A nanobody against a bacterial nuclear transport factor 2 family protein

Target sequence: MADHDATQLIDAYCAAWSEPDPGRRREILGGVWADGGTYTDPNVHAVGLDDLLAHIGSVVARRPGARVVRTSRVDVHHGLARFAWQVVQADGTALPEGLDLAEFTGDGRIRRIVGFFGPLAKA

Starting nanobody sequence: QVQLVESGGGLVQPGGSLRLSCAASGFIFRIYSMNWVRQPPGKGLEWVSDITWGRGRTTYADSVEGRFTIIRDNDKKMVYLQMTSLKTEDTAVYYCARGKLGVEGGGGRGNFDYEGQGTQVTVSS

Computed backbone of the complex, before any changes:
Amino acid sequence: MADHDATQLIDAYCAAWSEPDPGRRREILGGVWADGGTYTDPNVHAVGLDDLLAHIGSVVARRPGARVVRTSRVDVHHGLARFAWQVVQADGTALPEGLDLAEFTGDGRIRRIVGFFGPLAKA
Amino acid sequence: QVQLVESGGGLVQPGGSLRLSCAASGFIFRIYSMNWVRQPPGKGLEWVSDITWGRGRTTYADSVEGRFTIIRDNDKKMVYLQMTSLKTEDTAVYYCARGKLGVEGGGGRGNFDYEGQGTQVTVSS
């Protein structure tokens, strides 16, 4: 997968997290999510589009007006990517940066997201 | 890179019809809203219509509603503008424009990041 294709997929993915309307969110995420794709962070493991949309919906409801923005380049190799992101609240306050790993299918969809919250701790 | 190539313009009499086409390449077409905008002679850009992501909801400028229809074909990466009941006021260069990710167009110009080279539509008796 070329770097600019991965960036487009990840930016659409972030846009889904930023979309308050459930129908529009489904359209955005469904355009980039692989059948049976998985999302995992410290709190949840979601399998498939419907499970992920339900999770996103609950998160968006707790943070009305918040957006998820990509804060780094999307680095890609061998169909795997890493990128950083932040939640930006309705008042413009940015929460601590998170880090995600993404895996893509050959036909240009997201098969897996693994996320971690907060900055890396020093050893 | 991103390319948007418009075609289908021409000279037509008032009351006539034309169908404009826009071929898109160099990006993941299905995840962007697409727009038609136009530039009448000696004037600035005027938003005409948009169609949202996926199968897409459509909106139109008041001046064209009921006469123009925007259509997208995600498999072929094409956007069309079907124009009917053309008026001399519709004379313009028509551009296909890609909406910015995560921004829905809906009822106004503004949030697009690429435009094609345009196709001339001239409505004249």

The site on this nuclear transport factor 2 family protein was mostly helical, comprising H4, D5, Q8, L9, D11, A12, A15, R24, R26, E27, I28, G30, G31 and V32, with D107 in a loop and G108 and R109 in a strand. Numbering is sequential along each chain and follows no antibody scheme. Every structure and outcome came from computational prediction, not from measurement. Each mutant was made from, and compared with, the best design so far, called the incumbent.

1. R98S+G102W, compared with the starting design, was predicted to preserve affinity. The start had no reliably placed binding pose, and neither new residue formed a lasting contact with the target. The start remained the incumbent.

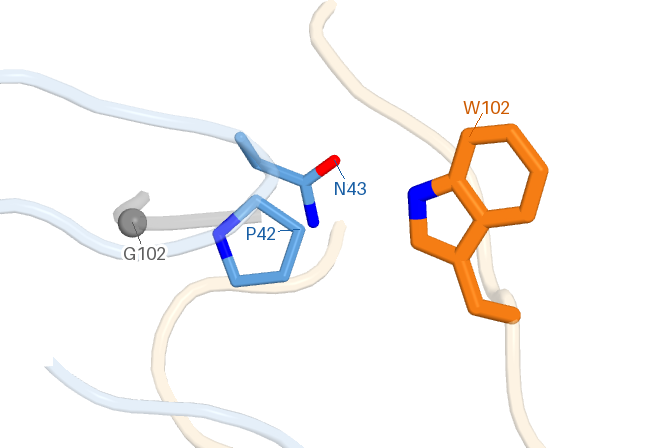
G102W near target P42 and N43, with the old binder laid onto the new pose, the old side chain gray, the new one orange and target residues blue. These views use one predicted model apiece and draw its polar contacts as dashes; the text counts only contacts that most of the models share.

2. G26A+R57E weakened predicted affinity. Neither this mutant nor the incumbent could be placed on the target with confidence, so contacts could not explain the loss. Both mutations were dropped.

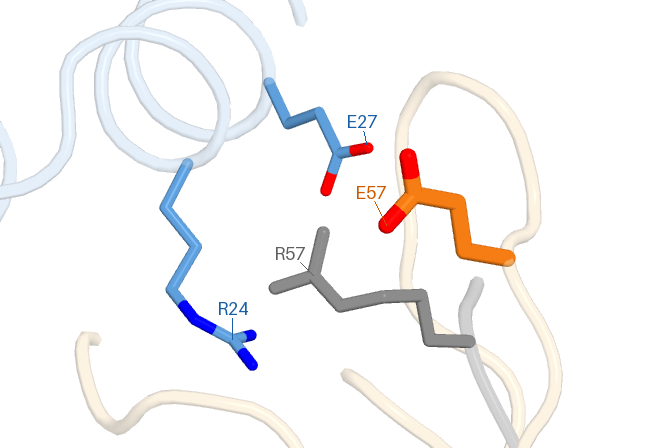
R57E with target R24 and E27.

3. F27R rendered the modelled binder less sticky toward the target. An aromatic ring gave way to a flexible, positively charged side chain, but the pose stayed uncertain and offered no explanation. F27 was retained.

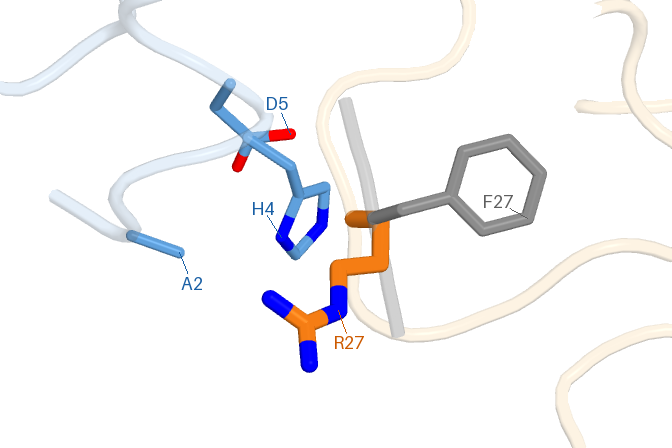
F27R near target A2, H4 and D5, with the old binder laid onto the new pose.

4. For R30V+E104Q, the computed strength of binding shrank. The pair removed a positive and a negative charge, again without yielding a dependable pose, and was set aside.

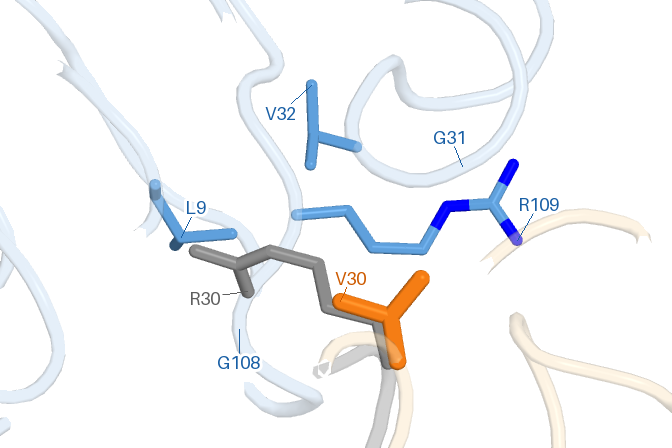
R30V near target L9, G31, V32, G108 and R109, with the old binder laid onto the new pose.

5. The predicted affinity of E104V came out far ahead of the incumbent's. A defined pose emerged, with binder V104 resting against target R24. Arginine has a hydrocarbon stem beneath its charged tip, which plausibly suited a compact nonpolar neighbour. This mutant became the incumbent.

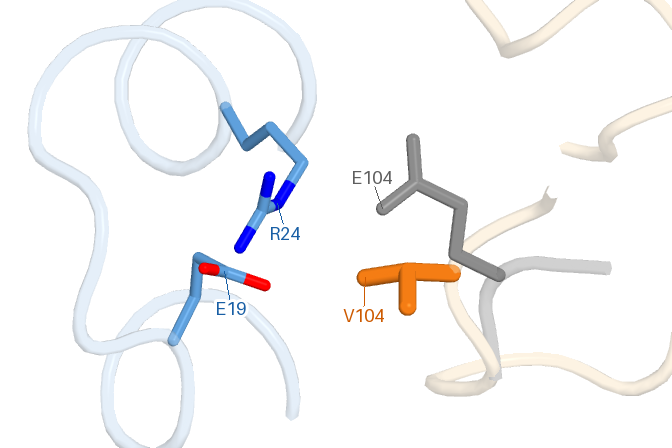
E104V with target E19 and R24.

6. G54T was predicted to leave affinity about where it was. Binder G54 had made no persistent contact, and T54 only grazed target E27, while binder V104 gained packing against target I28. These additions apparently counted for little, and the incumbent stood.

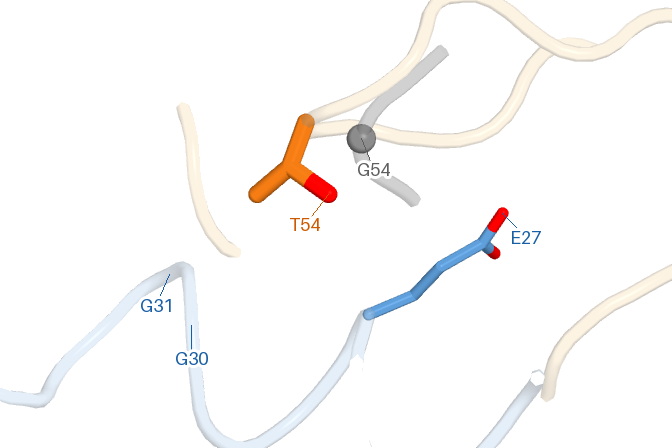
G54T with target E27, G30 and G31.

7. I28M+G56R lowered the expected affinity. Binder I28 had lain against target D5, Q8 and L9; methionine kept the backbone hydrogen bond to Q8 but no longer packed against that residue. Binder R56 lost the glycine's faint touch on target E27, although V104 again reached target I28. Either mutation could have been responsible, and neither was kept.

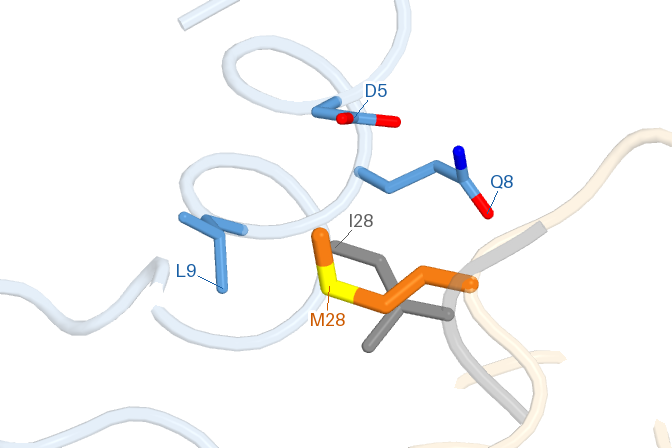
Binder I28M with target D5, Q8 and L9.

8. W53G+G54T made the binder far stickier in the prediction. Binder W53 had leaned on target E27 and I28. Now the backbones of G53 and T54 hydrogen-bonded to E27, and T54 also bonded to that residue's backbone. Binder T52 gained a hydrogen bond to E27 as well, while binder R30 and I31 settled against target R109 and G31, respectively. Since G54T alone had been neutral, removing the bulky tryptophan probably let the loop approach the helix, though the threonine may have helped once there. The pair joined E104V in the new incumbent.

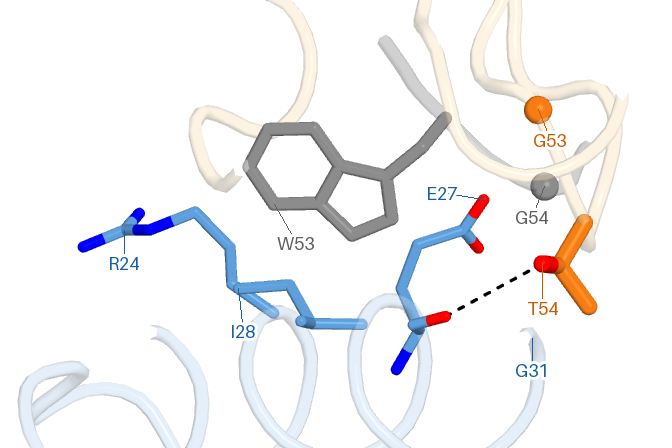
W53G+G54T with target R24, E27, I28 and G31.

9. For Y32H+T52R, the modelled strength of binding fell sharply. The shorter H32 lost the tyrosine's hydrogen bond to target Q8. R52 replaced the threonine's hydrogen bond to target E27 with packing and a salt bridge, but brought its positive charge close to target R24. The pose shifted: binder I28 left target D5, binder I31 exchanged target Q8 for V32, and binder G53 lost its bond to E27. The salt bridge apparently could not repay this disruption, and the mutant was dropped.

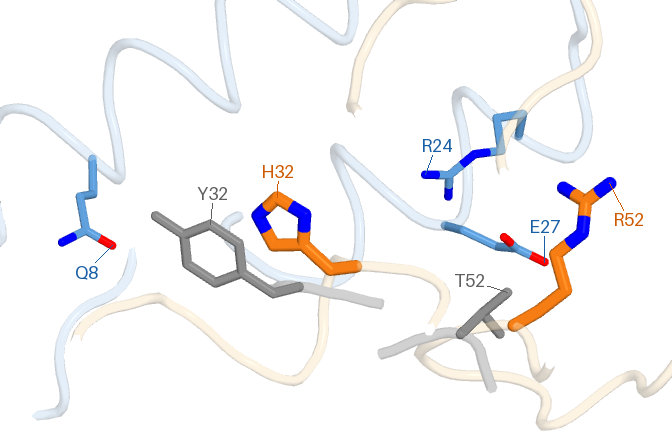
Y32H+T52R with target Q8, R24 and E27.

10. The computed affinity of I31L+T54K came out behind. Leucine met target Q8 and G31 as isoleucine had. K54 kept its backbone bond to target E27, gave up the bond to E27's backbone, and instead bonded to and lay against target G30. It also approached target R109, so charge repulsion was a plausible cost, though the mutations were not tested separately. The incumbent stayed.

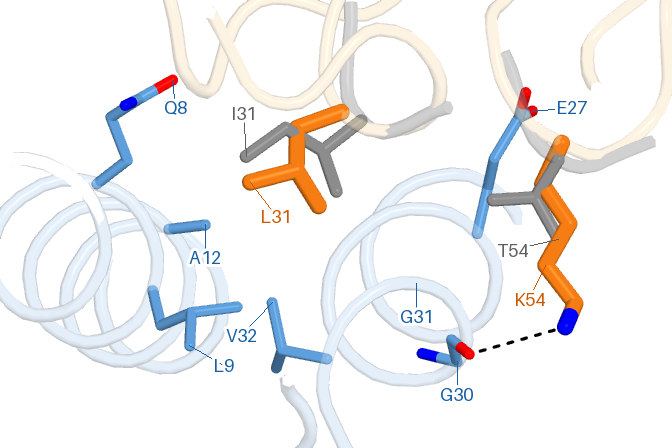
I31L+T54K with target Q8, L9, A12, E27, G30, G31 and V32.

11. R30K+Y32W was predicted to reduce affinity greatly, and no trustworthy pose remained. Binder R30 had hydrogen-bonded to the backbones of target G31 and G108 and lain against R109 despite their like charges, while binder Y32 had bonded to target Q8. Lysine lacks arginine's broad, flat hydrogen-bonding group, and tryptophan lacks tyrosine's hydroxyl, so either exchange may have done the damage. Both were discarded.

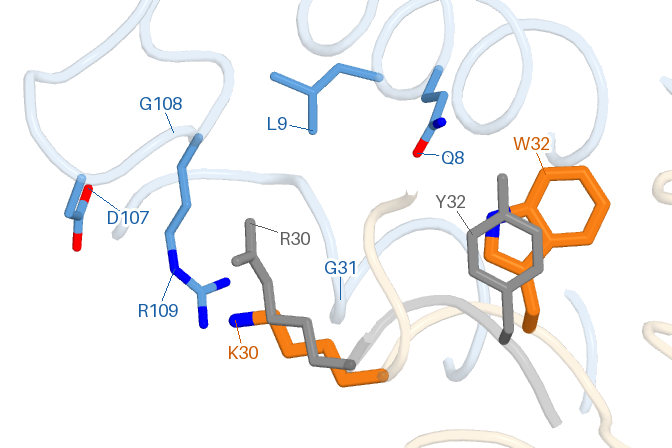
R30K+Y32W with target Q8, L9, G31, D107, G108 and R109.

12. R30L+V104R severely weakened predicted affinity and also left the pose unresolved. A leucine side chain cannot make the hydrogen bonds of binder R30, and arginine at 104 would have put a positive charge beside target R24, where valine had nestled against R24, E27 and I28. Both explanations remained inferences, and the incumbent was unchanged.

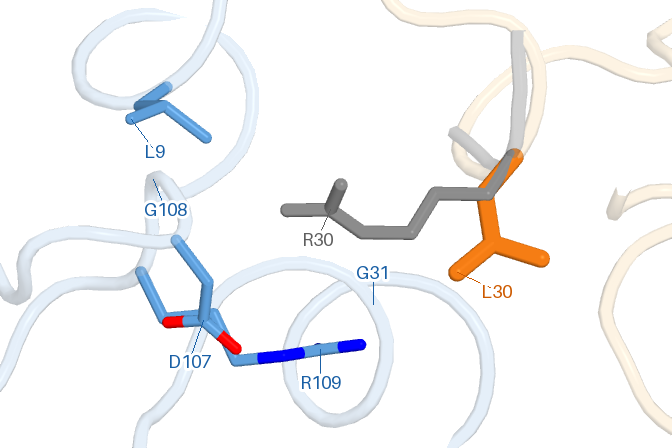
R30L near target L9, G31, D107, G108 and R109, with the mutant laid onto the earlier design's pose.

13. V104D left the modelled binder much less sticky. Aspartate stayed against target R24 and formed a salt bridge with it, but lost the valine's packing against target E27 and I28. Binder Y32 also lost its bond to target Q8. Together with E104V, this suggested that nonpolar fit mattered more here than charge pairing. V104 was retained.

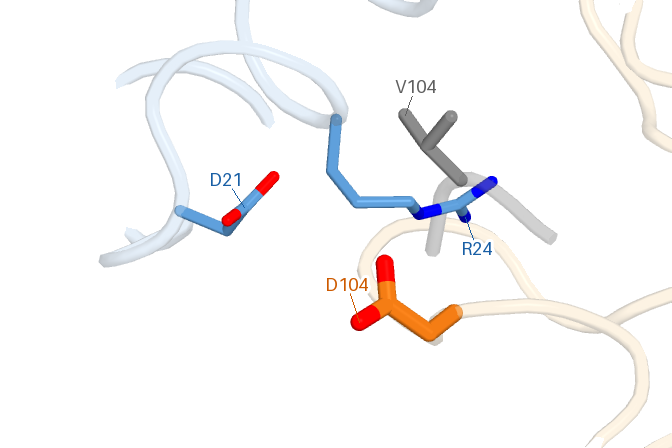
V104D near target D21 and R24, with the old binder laid onto the new pose.

14. For G26N+G102L, the expected strength of binding dropped steeply. Binder position 26 brushed target H4 before and after. G102 had skimmed target A15 and I28, whereas L102 pressed against A15, and binder I31 gained contact with target V32. These contacts did not explain the loss; perhaps a backbone shape depended on one of the glycines. Both glycines stayed.

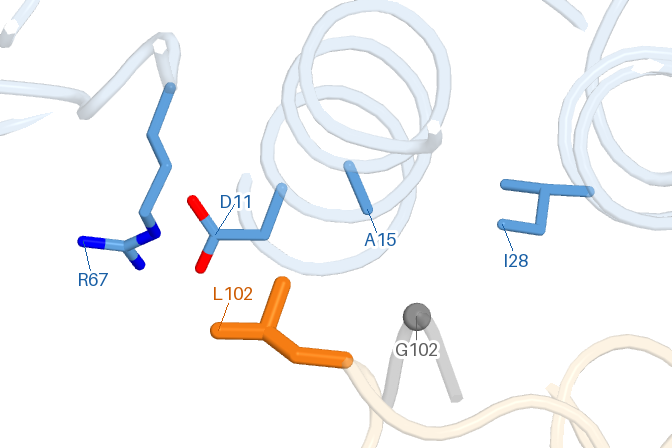
G102L with target D11, A15, I28 and R67.

15. The predicted affinity of I28V+R55H came out ahead. The smaller V28 gave up target L9 but kept its packing against D5 and Q8 and its backbone bond to Q8. H55 retained the backbone bond to target E27, traded packing there for a further hydrogen bond, and lay against target R26. Binder T54 gained packing against target E27 and G30 and a bond to the backbone of G31, while binder T52 lost its bond to E27. Closer seating of this loop may have explained the gain, but neither mutation was isolated. This mutant became the incumbent.

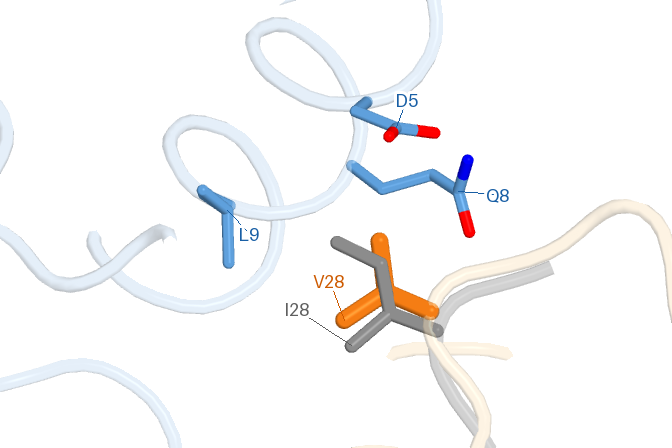
Binder I28V with target D5, Q8 and L9.

16. I31T, compared with the incumbent, was predicted to reduce affinity greatly. Binder I31 had fitted against target Q8 and G31, and with threonine the binder could no longer be placed reliably. The smaller, more polar side chain probably supplied too little nonpolar surface, and I31 was retained.

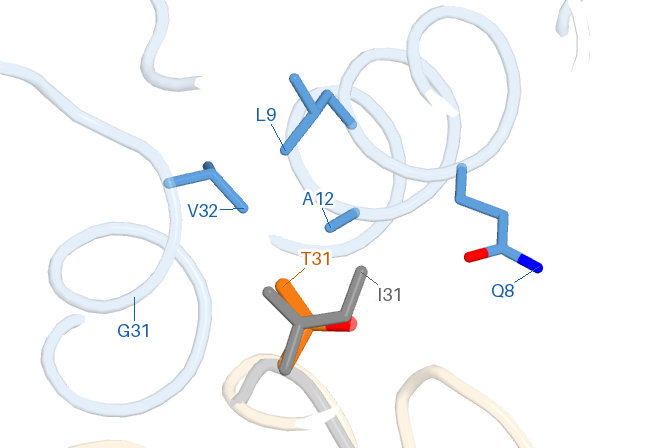
I31T with target Q8, L9, A12, G31 and V32.

The best design overall was mutant 15, which carried I28V+W53G+G54T+R55H+E104V. It had a confidently modelled interface and was predicted to bind far better than the start.

Final sequence: QVQLVESGGGLVQPGGSLRLSCAASGFVFRIYSMNWVRQPPGKGLEWVSDITGTHGRTTYADSVEGRFTIIRDNDKKMVYLQMTSLKTEDTAVYYCARGKLGVVGGGGRGNFDYEGQGTQVTVSS

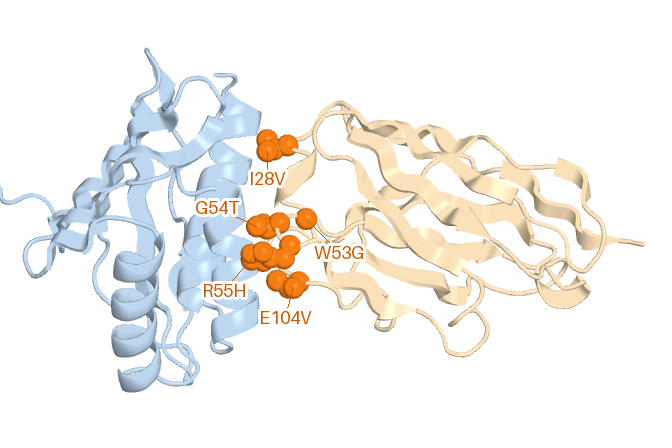
The whole final complex, with the target pale blue, the binder pale orange and side chains that differ from the start as orange spheres.

For this target, the predictions favored a binder loop lying close against target E27. Binder T52 supplied packing, glycine at 53 appeared to make room, and the backbones of G53, T54 and H55 supplied hydrogen bonds. They also favored a compact nonpolar side chain at binder 104, against target R24, E27 and I28, with binder L101 resting on target D11. Around target Q8, the preferred binder had branched nonpolar residues at 28 and 31 and a hydrogen-bonding tyrosine at 32, while its R30 reached the backbones of target G31 and G108.

The predictions argued against charge at binder 104, tryptophan at 53 and a small polar residue at 31. With less certainty, because the mutations came in pairs, they also disfavored positive charge at binder 52 or 54 and the replacement of R30, Y32, G26 or G102. Neither mutant that gained a salt bridge made up for the packing and hydrogen bonds it lost.